# Recognition of NrdH-redoxin by an antibody Fv

An aspartate follows two glycines in a surface loop of NrdH-redoxin, a small redox protein from Actinomycetota. It presents a negative charge beside a stretch of exposed backbone, with a helix and a strand nearby. This site is the target for a ranked series of antibody Fv variants. All structures and binding outcomes here are computed predictions, not measurements.

Target sequence: MGVPVSDVTIYWRPMCGYCETLKASLSRRGVTYRTVDIWRDRSKAEIVRAATGGDEIVPTVQVGDRFFVNPSADEVVAALGG

Starting Fv: VH: QVQLVQSGAEVKKPGSSVKVSCKASGGTDDFYRISWVRQAPGQGLEYLGVIIPDFGITRYNQKFKGRVTITADKSTSTAYMELSSLRSEDTAVYYCARDEIKIVGRHQLDYWGQGTMVTVSS VL: DVVMTQSPLSLPVTLGQPASISCRSSQSLVNAFGQNQLYWFQQRPGQSPRRLIYKASNRDSGVPDRFSGSGSGTDFTLKISRVEAEDVGVYYCMQHLEGIATFGQGTKLEIK

Backbone model:
Amino acid sequence: MGVPVSDVTIYWRPMCGYCETLKASLSRRGVTYRTVDIWRDRSKAEIVRAATGGDEIVPTVQVGDRFFVNPSADEVVAALGG
Amino acid sequence: QVQLVQSGAEVKKPGSSVKVSCKASGGTDDFYRISWVRQAPGQGLEYLGVIIPDFGITRYNQKFKGRVTITADKSTSTAYMELSSLRSEDTAVYYCARDEIKIVGRHQLDYWGQGTMVTVSS
Amino acid sequence: DVVMTQSPLSLPVTLGQPASISCRSSQSLVNAFGQNQLYWFQQRPGQSPRRLIYKASNRDSGVPDRFSGSGSGTDFTLKISRVEAEDVGVYYCMQHLEGIATFGQGTKLEIK
Repeated sequence: MGVPVSDVTIYWRPMCGYCETLKASLSRRGVTYRTVDIWRDRSKAEIVRAATGGDEIVPTVQVGDRFFVNPSADEVVAALGG
Repeated sequence: QVQLVQSGAEVKKPGSSVKVSCKASGGTDDFYRISWVRQAPGQGLEYLGVIIPDFGITRYNQKFKGRVTITADKSTSTAYMELSSLRSEDTAVYYCARDEIKIVGRHQLDYWGQGTMVTVSS
Repeated sequence: DVVMTQSPLSLPVTLGQPASISCRSSQSLVNAFGQNQLYWFQQRPGQSPRRLIYKASNRDSGVPDRFSGSGSGTDFTLKISRVEAEDVGVYYCMQHLEGIATFGQGTKLEIK
């Protein structure tokens, strides 16, 4: 049996301190995740705007079909357990 | 639940500046968005701009570029709007409005302050 | 910028009769989740605005069920099924799809 793959996507951009802190914290906890750079992939910025009520607030984290605006690593881990 | 209390009415001369405060109470301490909207006498609502303090985001209506500055002091739960180079056309009631940023589906301009009348006259 | 156009701008209504307010945007207000980023506000005389409807059709808590919102894309409607005296005021639509929010001109509802 392989290790379960985490269903975590981090929408981020360069020069985002909260984004780097969250990625580092999740990595330290052994959480795997995908990243989407919304400056590079502008079509994905629409997802962030939909999640945040019209603004491009990052980090925005998707866990399964749920979205979280600037969650802590604890909040992401809790969402994976729930 | 959230109450927004704004500073009192102001009478200003053309060319001066005004700074209006908006203090929140009763909300949770999480992430929020403060918008500023004005209404000239007998006229409609006009959006000035927004601040999202925890993310360092401000955005302004280009009509007011260079004249409006929106700031916040998270320690006192207070947002400020400063309008410079006042003209008689800036005579209006200035409102703050707030919503709490949440996991998906958050809706805009949930709570409103009582308004601050700013009168610009010679 | 997204232009919001309301009609009518003045709406005299007989007490107990229905009222309908139209709002049109210069571009689609549908976001990536298929939601219409269109809001309705009521401003009673001498009061701050109050949100009635969010995302085109959802009533806020405490808003009477005689208020309903409908529409999608660029065309939206606020309806009051039976106008009451306390409904007097100005009604605004607002968009916030992205960038800066914008309001319609307002519709003044009066009892005639």

Binder residues are marked HC (heavy chain) or LC (light chain), and unmarked residues belong to the target. Numbering is sequential along each chain and follows no antibody convention. The starting Fv is the first running best.

## 1. HC R33M

If HC R33M is introduced, binding is predicted to suffer. In CDR-H1, HC Arg33 forms a salt bridge with Asp55 and a hydrogen bond to the Thr52 backbone. Methionine can supply neither, which probably explains the loss, although the variant cannot be placed reliably on the target.

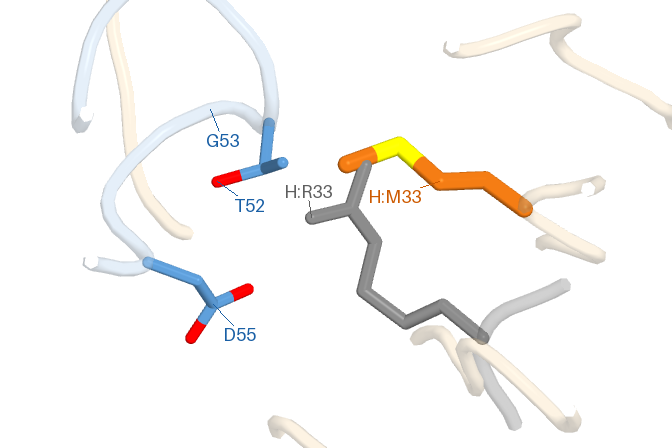
HC R33M, with the old side chain in gray, the new one in orange, and target Thr52, Gly53 and Asp55 in blue. Only one of the repeated predictions is pictured each time, with dashes for its possible hydrogen bonds; the description keeps to bonds found in a majority of the models.

## 2. HC D54W/R59A

With HC D54W/R59A in place, the modelled Fv engages the target less well than the running best. In CDR-H2, the backbone of HC Asp54 hydrogen-bonds to Tyr18, and HC Arg59 pairs with Asp55. The variant's binding geometry is uncertain. Added bulk, the missing charge pair or both could be responsible.

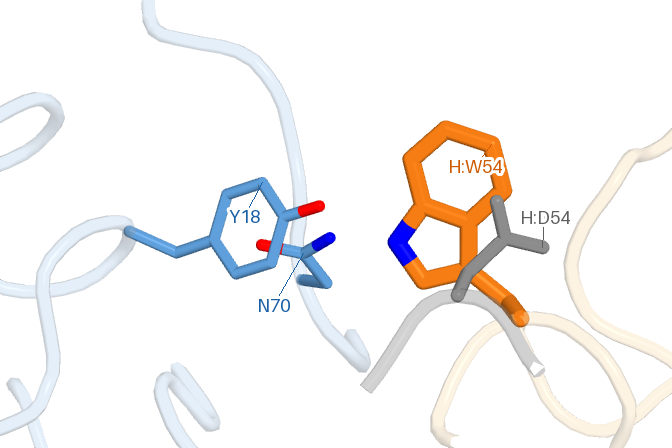
HC D54W beside target Tyr18 and Asn70.

## 3. LC E98R

Predicted affinity following LC E98R turns out higher. LC Glu98, in CDR-L3, lies against Arg49 and forms a salt bridge with it. Arginine pairs instead with Glu46, one helical turn away, and this pairing apparently outweighs the like charge of nearby Arg49. The mutation is carried forward.

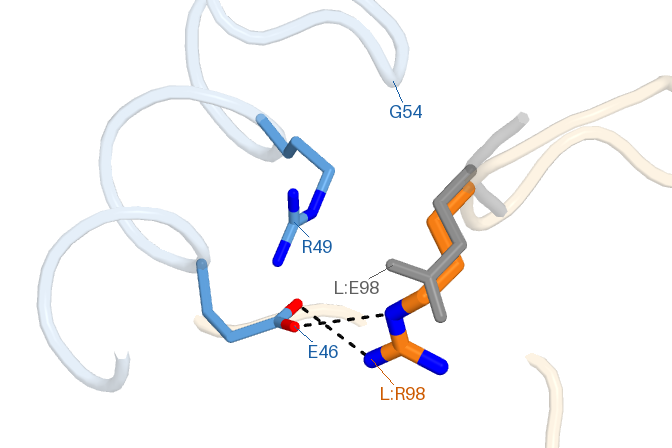
LC E98R with target Glu46, Arg49 and Gly54.

## 4. HC R59H/LC R98D

Binding-wise, the HC R59H/LC R98D variant is predicted to be impaired. HC His59 only grazes Asp55, where arginine makes a salt bridge, and LC Asp98 trades Glu46 for Arg49. Elsewhere, HC Arg33 gains a hydrogen bond to the Gly53 backbone, LC His96 loses one, and LC Ala32 parts from Ile47. The result fits a preference for arginine at LC 98, but the two mutations cannot be judged separately.

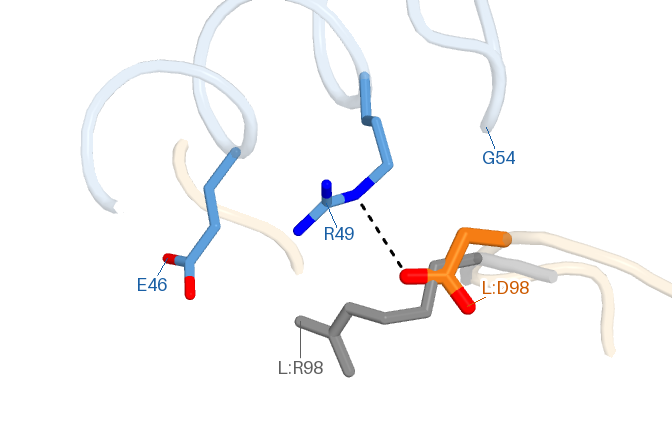
LC R98D with target Glu46, Arg49 and Gly54.

## 5. HC K102S

In this model, HC K102S appears to leave the Fv far worse at binding. HC Lys102 reaches from CDR-H3 to form a salt bridge with Glu75, on a helix. Serine is short and neutral, so loss of that bridge is the likely cause, though no dependable arrangement of the complex emerges.

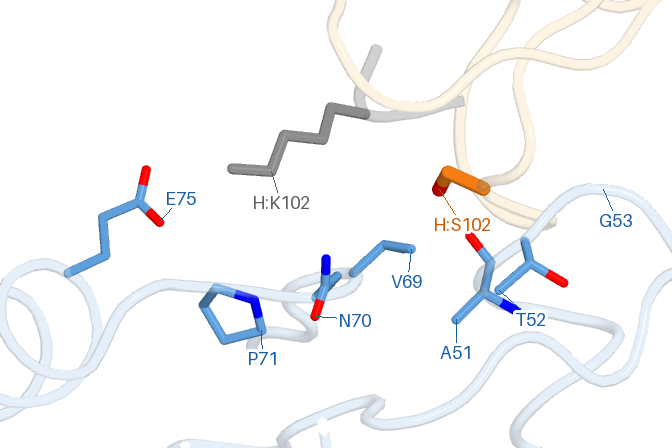
HC K102S laid onto the earlier design's pose, with target residues including Val69, Asn70, Pro71 and Glu75.

## 6. HC F31N

With HC F31N on the binder, computed affinity increases greatly relative to the running best. HC Phe31, in CDR-H1, rests against Asn70, whereas asparagine hydrogen-bonds to it. An amide plausibly suits this polar partner better than an aromatic ring does. New packing also appears between HC Asp54 and Tyr18, and between HC Phe55 and Val58. The mutation is carried forward.

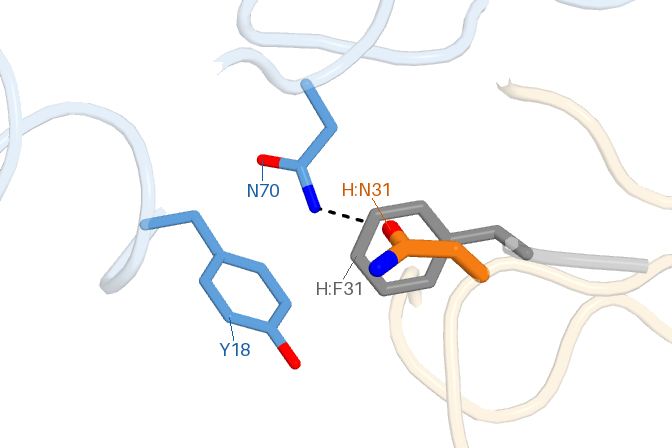
HC F31N beside target Tyr18 and Asn70.

## 7. HC Q108S

If HC Q108S is introduced, the predicted verdict is weaker binding. HC Gln108, in CDR-H3, hydrogen-bonds to the Gly53 backbone. Serine scarcely reaches that residue, suggesting that length matters as well as polarity. LC His96 also loses its contacts with Gly53 and Gly54.

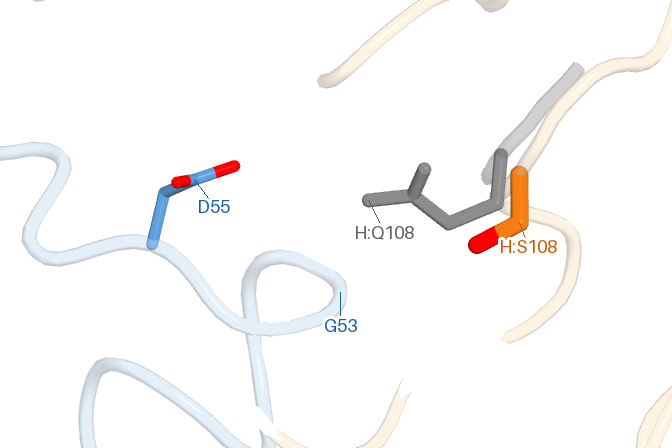
HC Q108S near target Gly53 and Asp55.

## 8. HC F55Y/LC F33M

With HC F55Y/LC F33M in place, the target is expected to be held less well than by the running best. HC Tyr55 keeps phenylalanine's contacts with Tyr18, Ile57 and Asn70 and adds a hydrogen bond to Asn70, but loses Val58. In CDR-L1, LC Met33 retains Ala50, Ala51 and Phe67 but loses Ile47. LC His96 also slips off Gly54. The extra bond apparently fails to repay the lost packing, though neither mutation is tested alone.

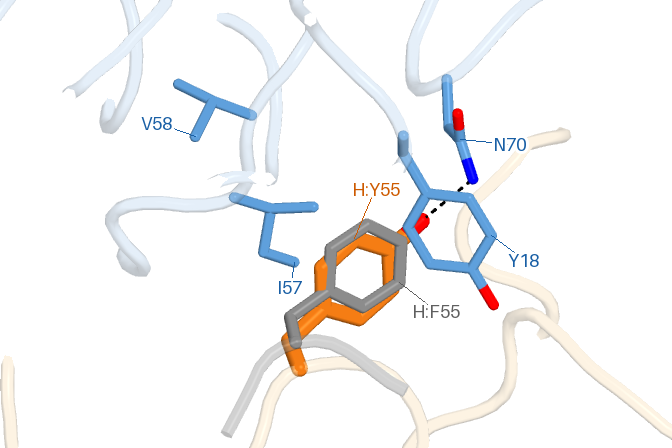
HC F55Y among target Tyr18, Ile57, Val58 and Asn70.

## 9. HC I52T

Computed affinity following HC I52T turns out far lower. HC Ile52, in CDR-H2, sits against Asp55 and Ile57, which the smaller, more polar threonine hardly meets. LC His96 loses its hold on Gly53 and Gly54 as well. Isoleucine's nonpolar bulk may help seat this whole target loop.

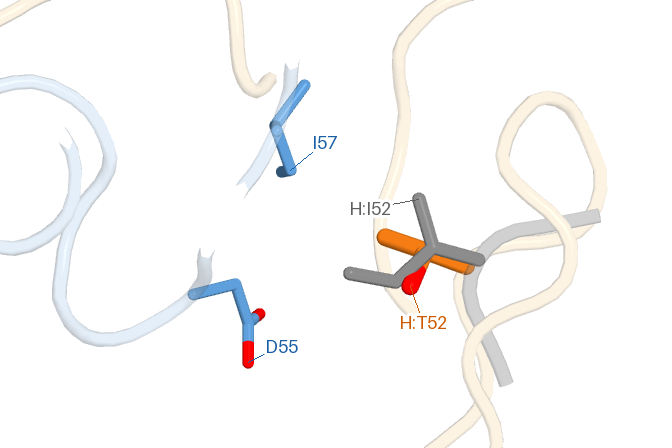
HC I52T beside target Asp55 and Ile57.

## 10. HC H107Y

In predicted binding, the HC H107Y variant is severely impaired. HC His107, in CDR-H3, lies against Thr52 and Gly53 and hydrogen-bonds to the Gly53 backbone. Tyrosine makes no lasting contact, and the bond from LC His96 to Gly53 also disappears. The longer side chain seems unable to place its donor where histidine does.

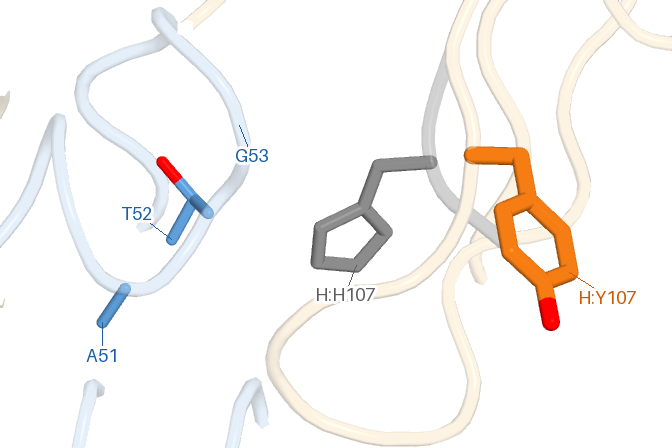
HC H107Y with target Ala51, Thr52 and Gly53.

## 11. HC R33Y/LC A32T

In this model, HC R33Y/LC A32T leaves the Fv much worse at binding. Tyrosine removes the charge with which HC Arg33 meets Asp55. Threonine adds a branch in CDR-L1, where LC Ala32 fits against Glu46 and Ile47. Either could be costly, but the complex is too uncertain to show the new contacts.

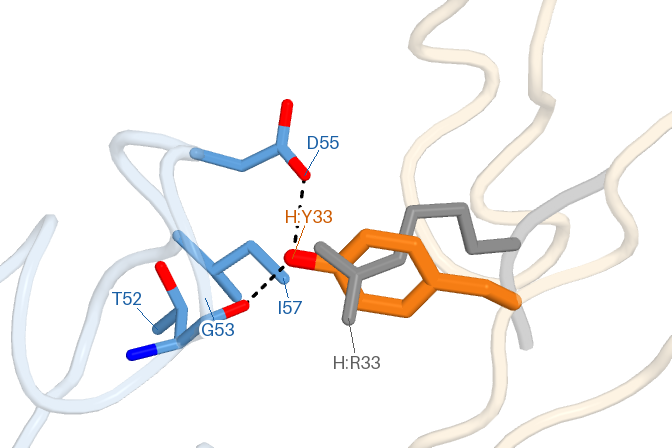
HC R33Y with target Thr52, Gly53, Asp55 and Ile57.

## 12. HC H107F/LC L97Q

With HC H107F/LC L97Q on the binder, predicted affinity decreases relative to the running best. HC Phe107 covers Ala51, Thr52 and Gly53 but cannot make histidine's hydrogen bond. In CDR-L3, LC Leu97 merely brushes Arg49 and Gly54, and glutamine finds no stable partner. The missing bond is a plausible cause, although the LC mutation may contribute.

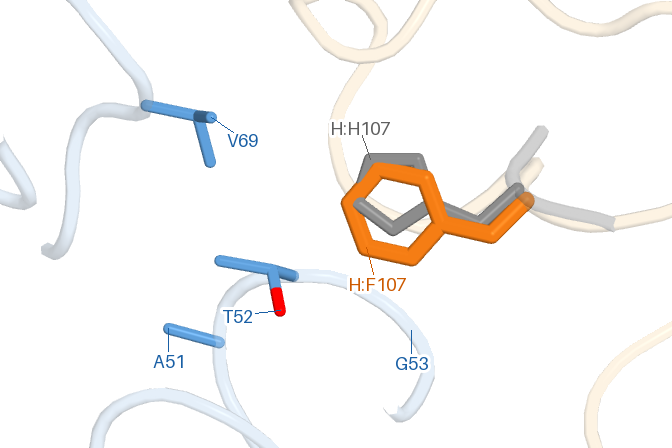
HC H107F with target Ala51, Thr52, Gly53 and Val69.

## 13. HC R33Y/LC A32L

If HC R33Y/LC A32L is introduced, the computed verdict is much weaker binding. The arginine that bonds to Thr52 and Asp55 is again removed, while leucine replaces the small alanine facing Glu46 and Ile47. No trustworthy geometry results. Every variant lacking HC Arg33 ranks lower, which points to that residue without excluding crowding at LC 32.

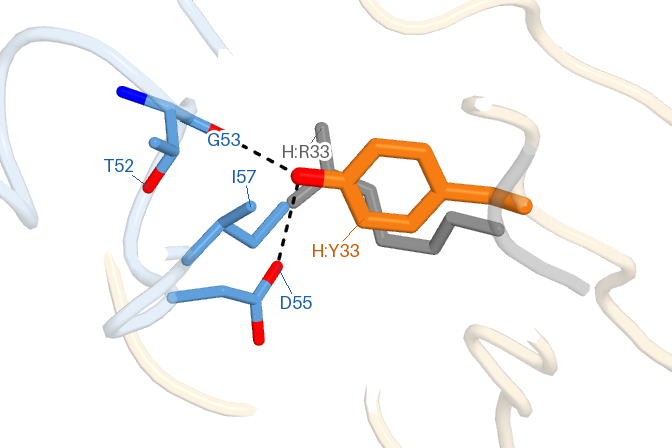
HC R33Y near target Thr52, Gly53, Asp55 and Ile57.

## 14. HC E100D/LC F33L

With HC E100D/LC F33L in place, the modelled Fv engages the target about as well as the running best. Neither acid at HC 100, in CDR-H3, contacts the target consistently. LC Leu33 keeps Ala50, Ala51 and Phe67 but loses Ile47, and HC Arg59 comes near the like-charged Arg49. The Ile47 contact thus seems dispensable in this setting. Neither mutation is kept.

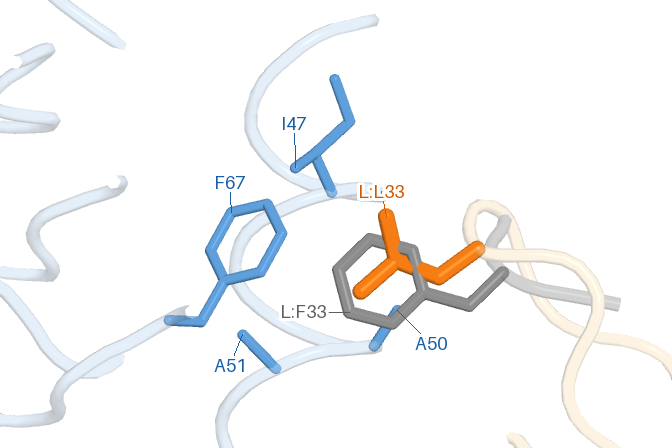
LC F33L among target Ile47, Ala50, Ala51 and Phe67.

## 15. HC I101V/LC H96R

Predicted affinity following HC I101V/LC H96R turns out higher. In CDR-H3, HC Val101 preserves isoleucine's packing against Ile57 and Val69. In CDR-L3, LC Arg96 keeps histidine's hydrogen bond to the Gly53 backbone, gives up packing against Gly54 and adds a salt bridge to Asp55. That bridge offers a reasonable explanation, but its effect is not isolated. Both mutations are carried forward.

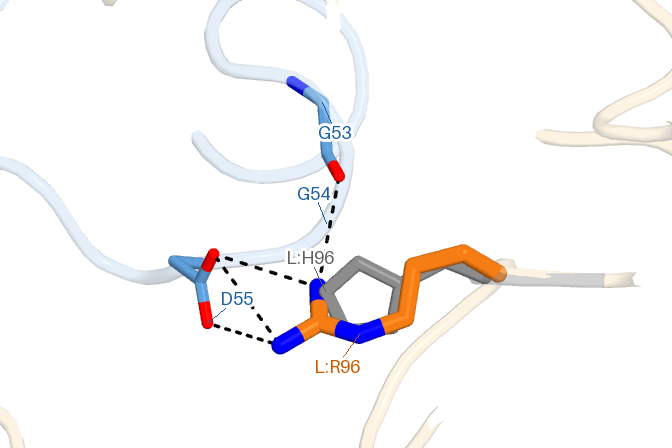
LC H96R with target Gly53, Gly54 and Asp55.

## 16. HC H107T

Binding-wise, the HC H107T variant is expected to be impaired. Threonine still touches Gly53 but loses histidine's hydrogen bond to its backbone, along with the Thr52 contact. Tyrosine and phenylalanine lack the same bond, suggesting that histidine offers the most suitable combination of reach and donor position.

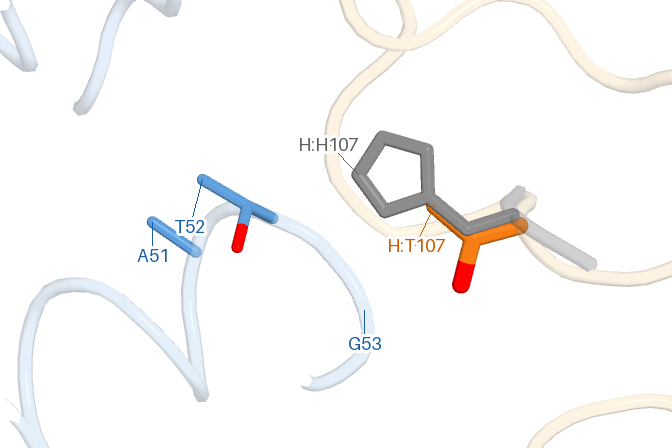
HC H107T with target Ala51, Thr52 and Gly53.

## The resulting design

The overall best carries HC F31N/I101V and LC H96R/E98R, and is predicted to bind far better than the starting Fv, with a confidently modelled interface.

Final Fv: VH: QVQLVQSGAEVKKPGSSVKVSCKASGGTDDNYRISWVRQAPGQGLEYLGVIIPDFGITRYNQKFKGRVTITADKSTSTAYMELSSLRSEDTAVYYCARDEVKIVGRHQLDYWGQGTMVTVSS VL: DVVMTQSPLSLPVTLGQPASISCRSSQSLVNAFGQNQLYWFQQRPGQSPRRLIYKASNRDSGVPDRFSGSGSGTDFTLKISRVEAEDVGVYYCMQRLRGIATFGQGTKLEIK

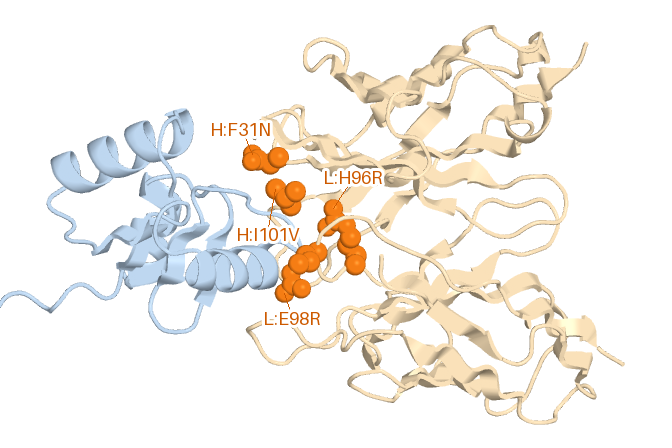
The final complex, with the target in pale blue, the binder in pale orange, and side chains that differ from the start as orange spheres.

## What the target wants from a binder

The predictions favor surrounding the target's glycine–glycine–aspartate loop with positive charges and hydrogen-bond donors. HC Arg33 and LC Arg96 pair with Asp55 and, together with HC His107 and HC Gln108, bond to the backbone at Thr52 and Gly53. Farther out, long basic side chains are preferred: HC Lys102 for Glu75 and LC Arg98 for Glu46. Asn70 is best served by a small amide at HC 31.

Nonpolar side chains complete the predicted fit. HC Ile52, HC Phe55 and HC Val101 gather around Ile57, while LC Phe33 covers Ala50, Ala51 and Phe67, a role leucine may also fill.

The predictions disfavor removing the charge at HC 33 or HC 102, shortening HC 52 or HC 108, and replacing HC His107 with a residue that misses the backbone bond. An acid at LC 98 is also best avoided, even though it can form a salt bridge with Arg49.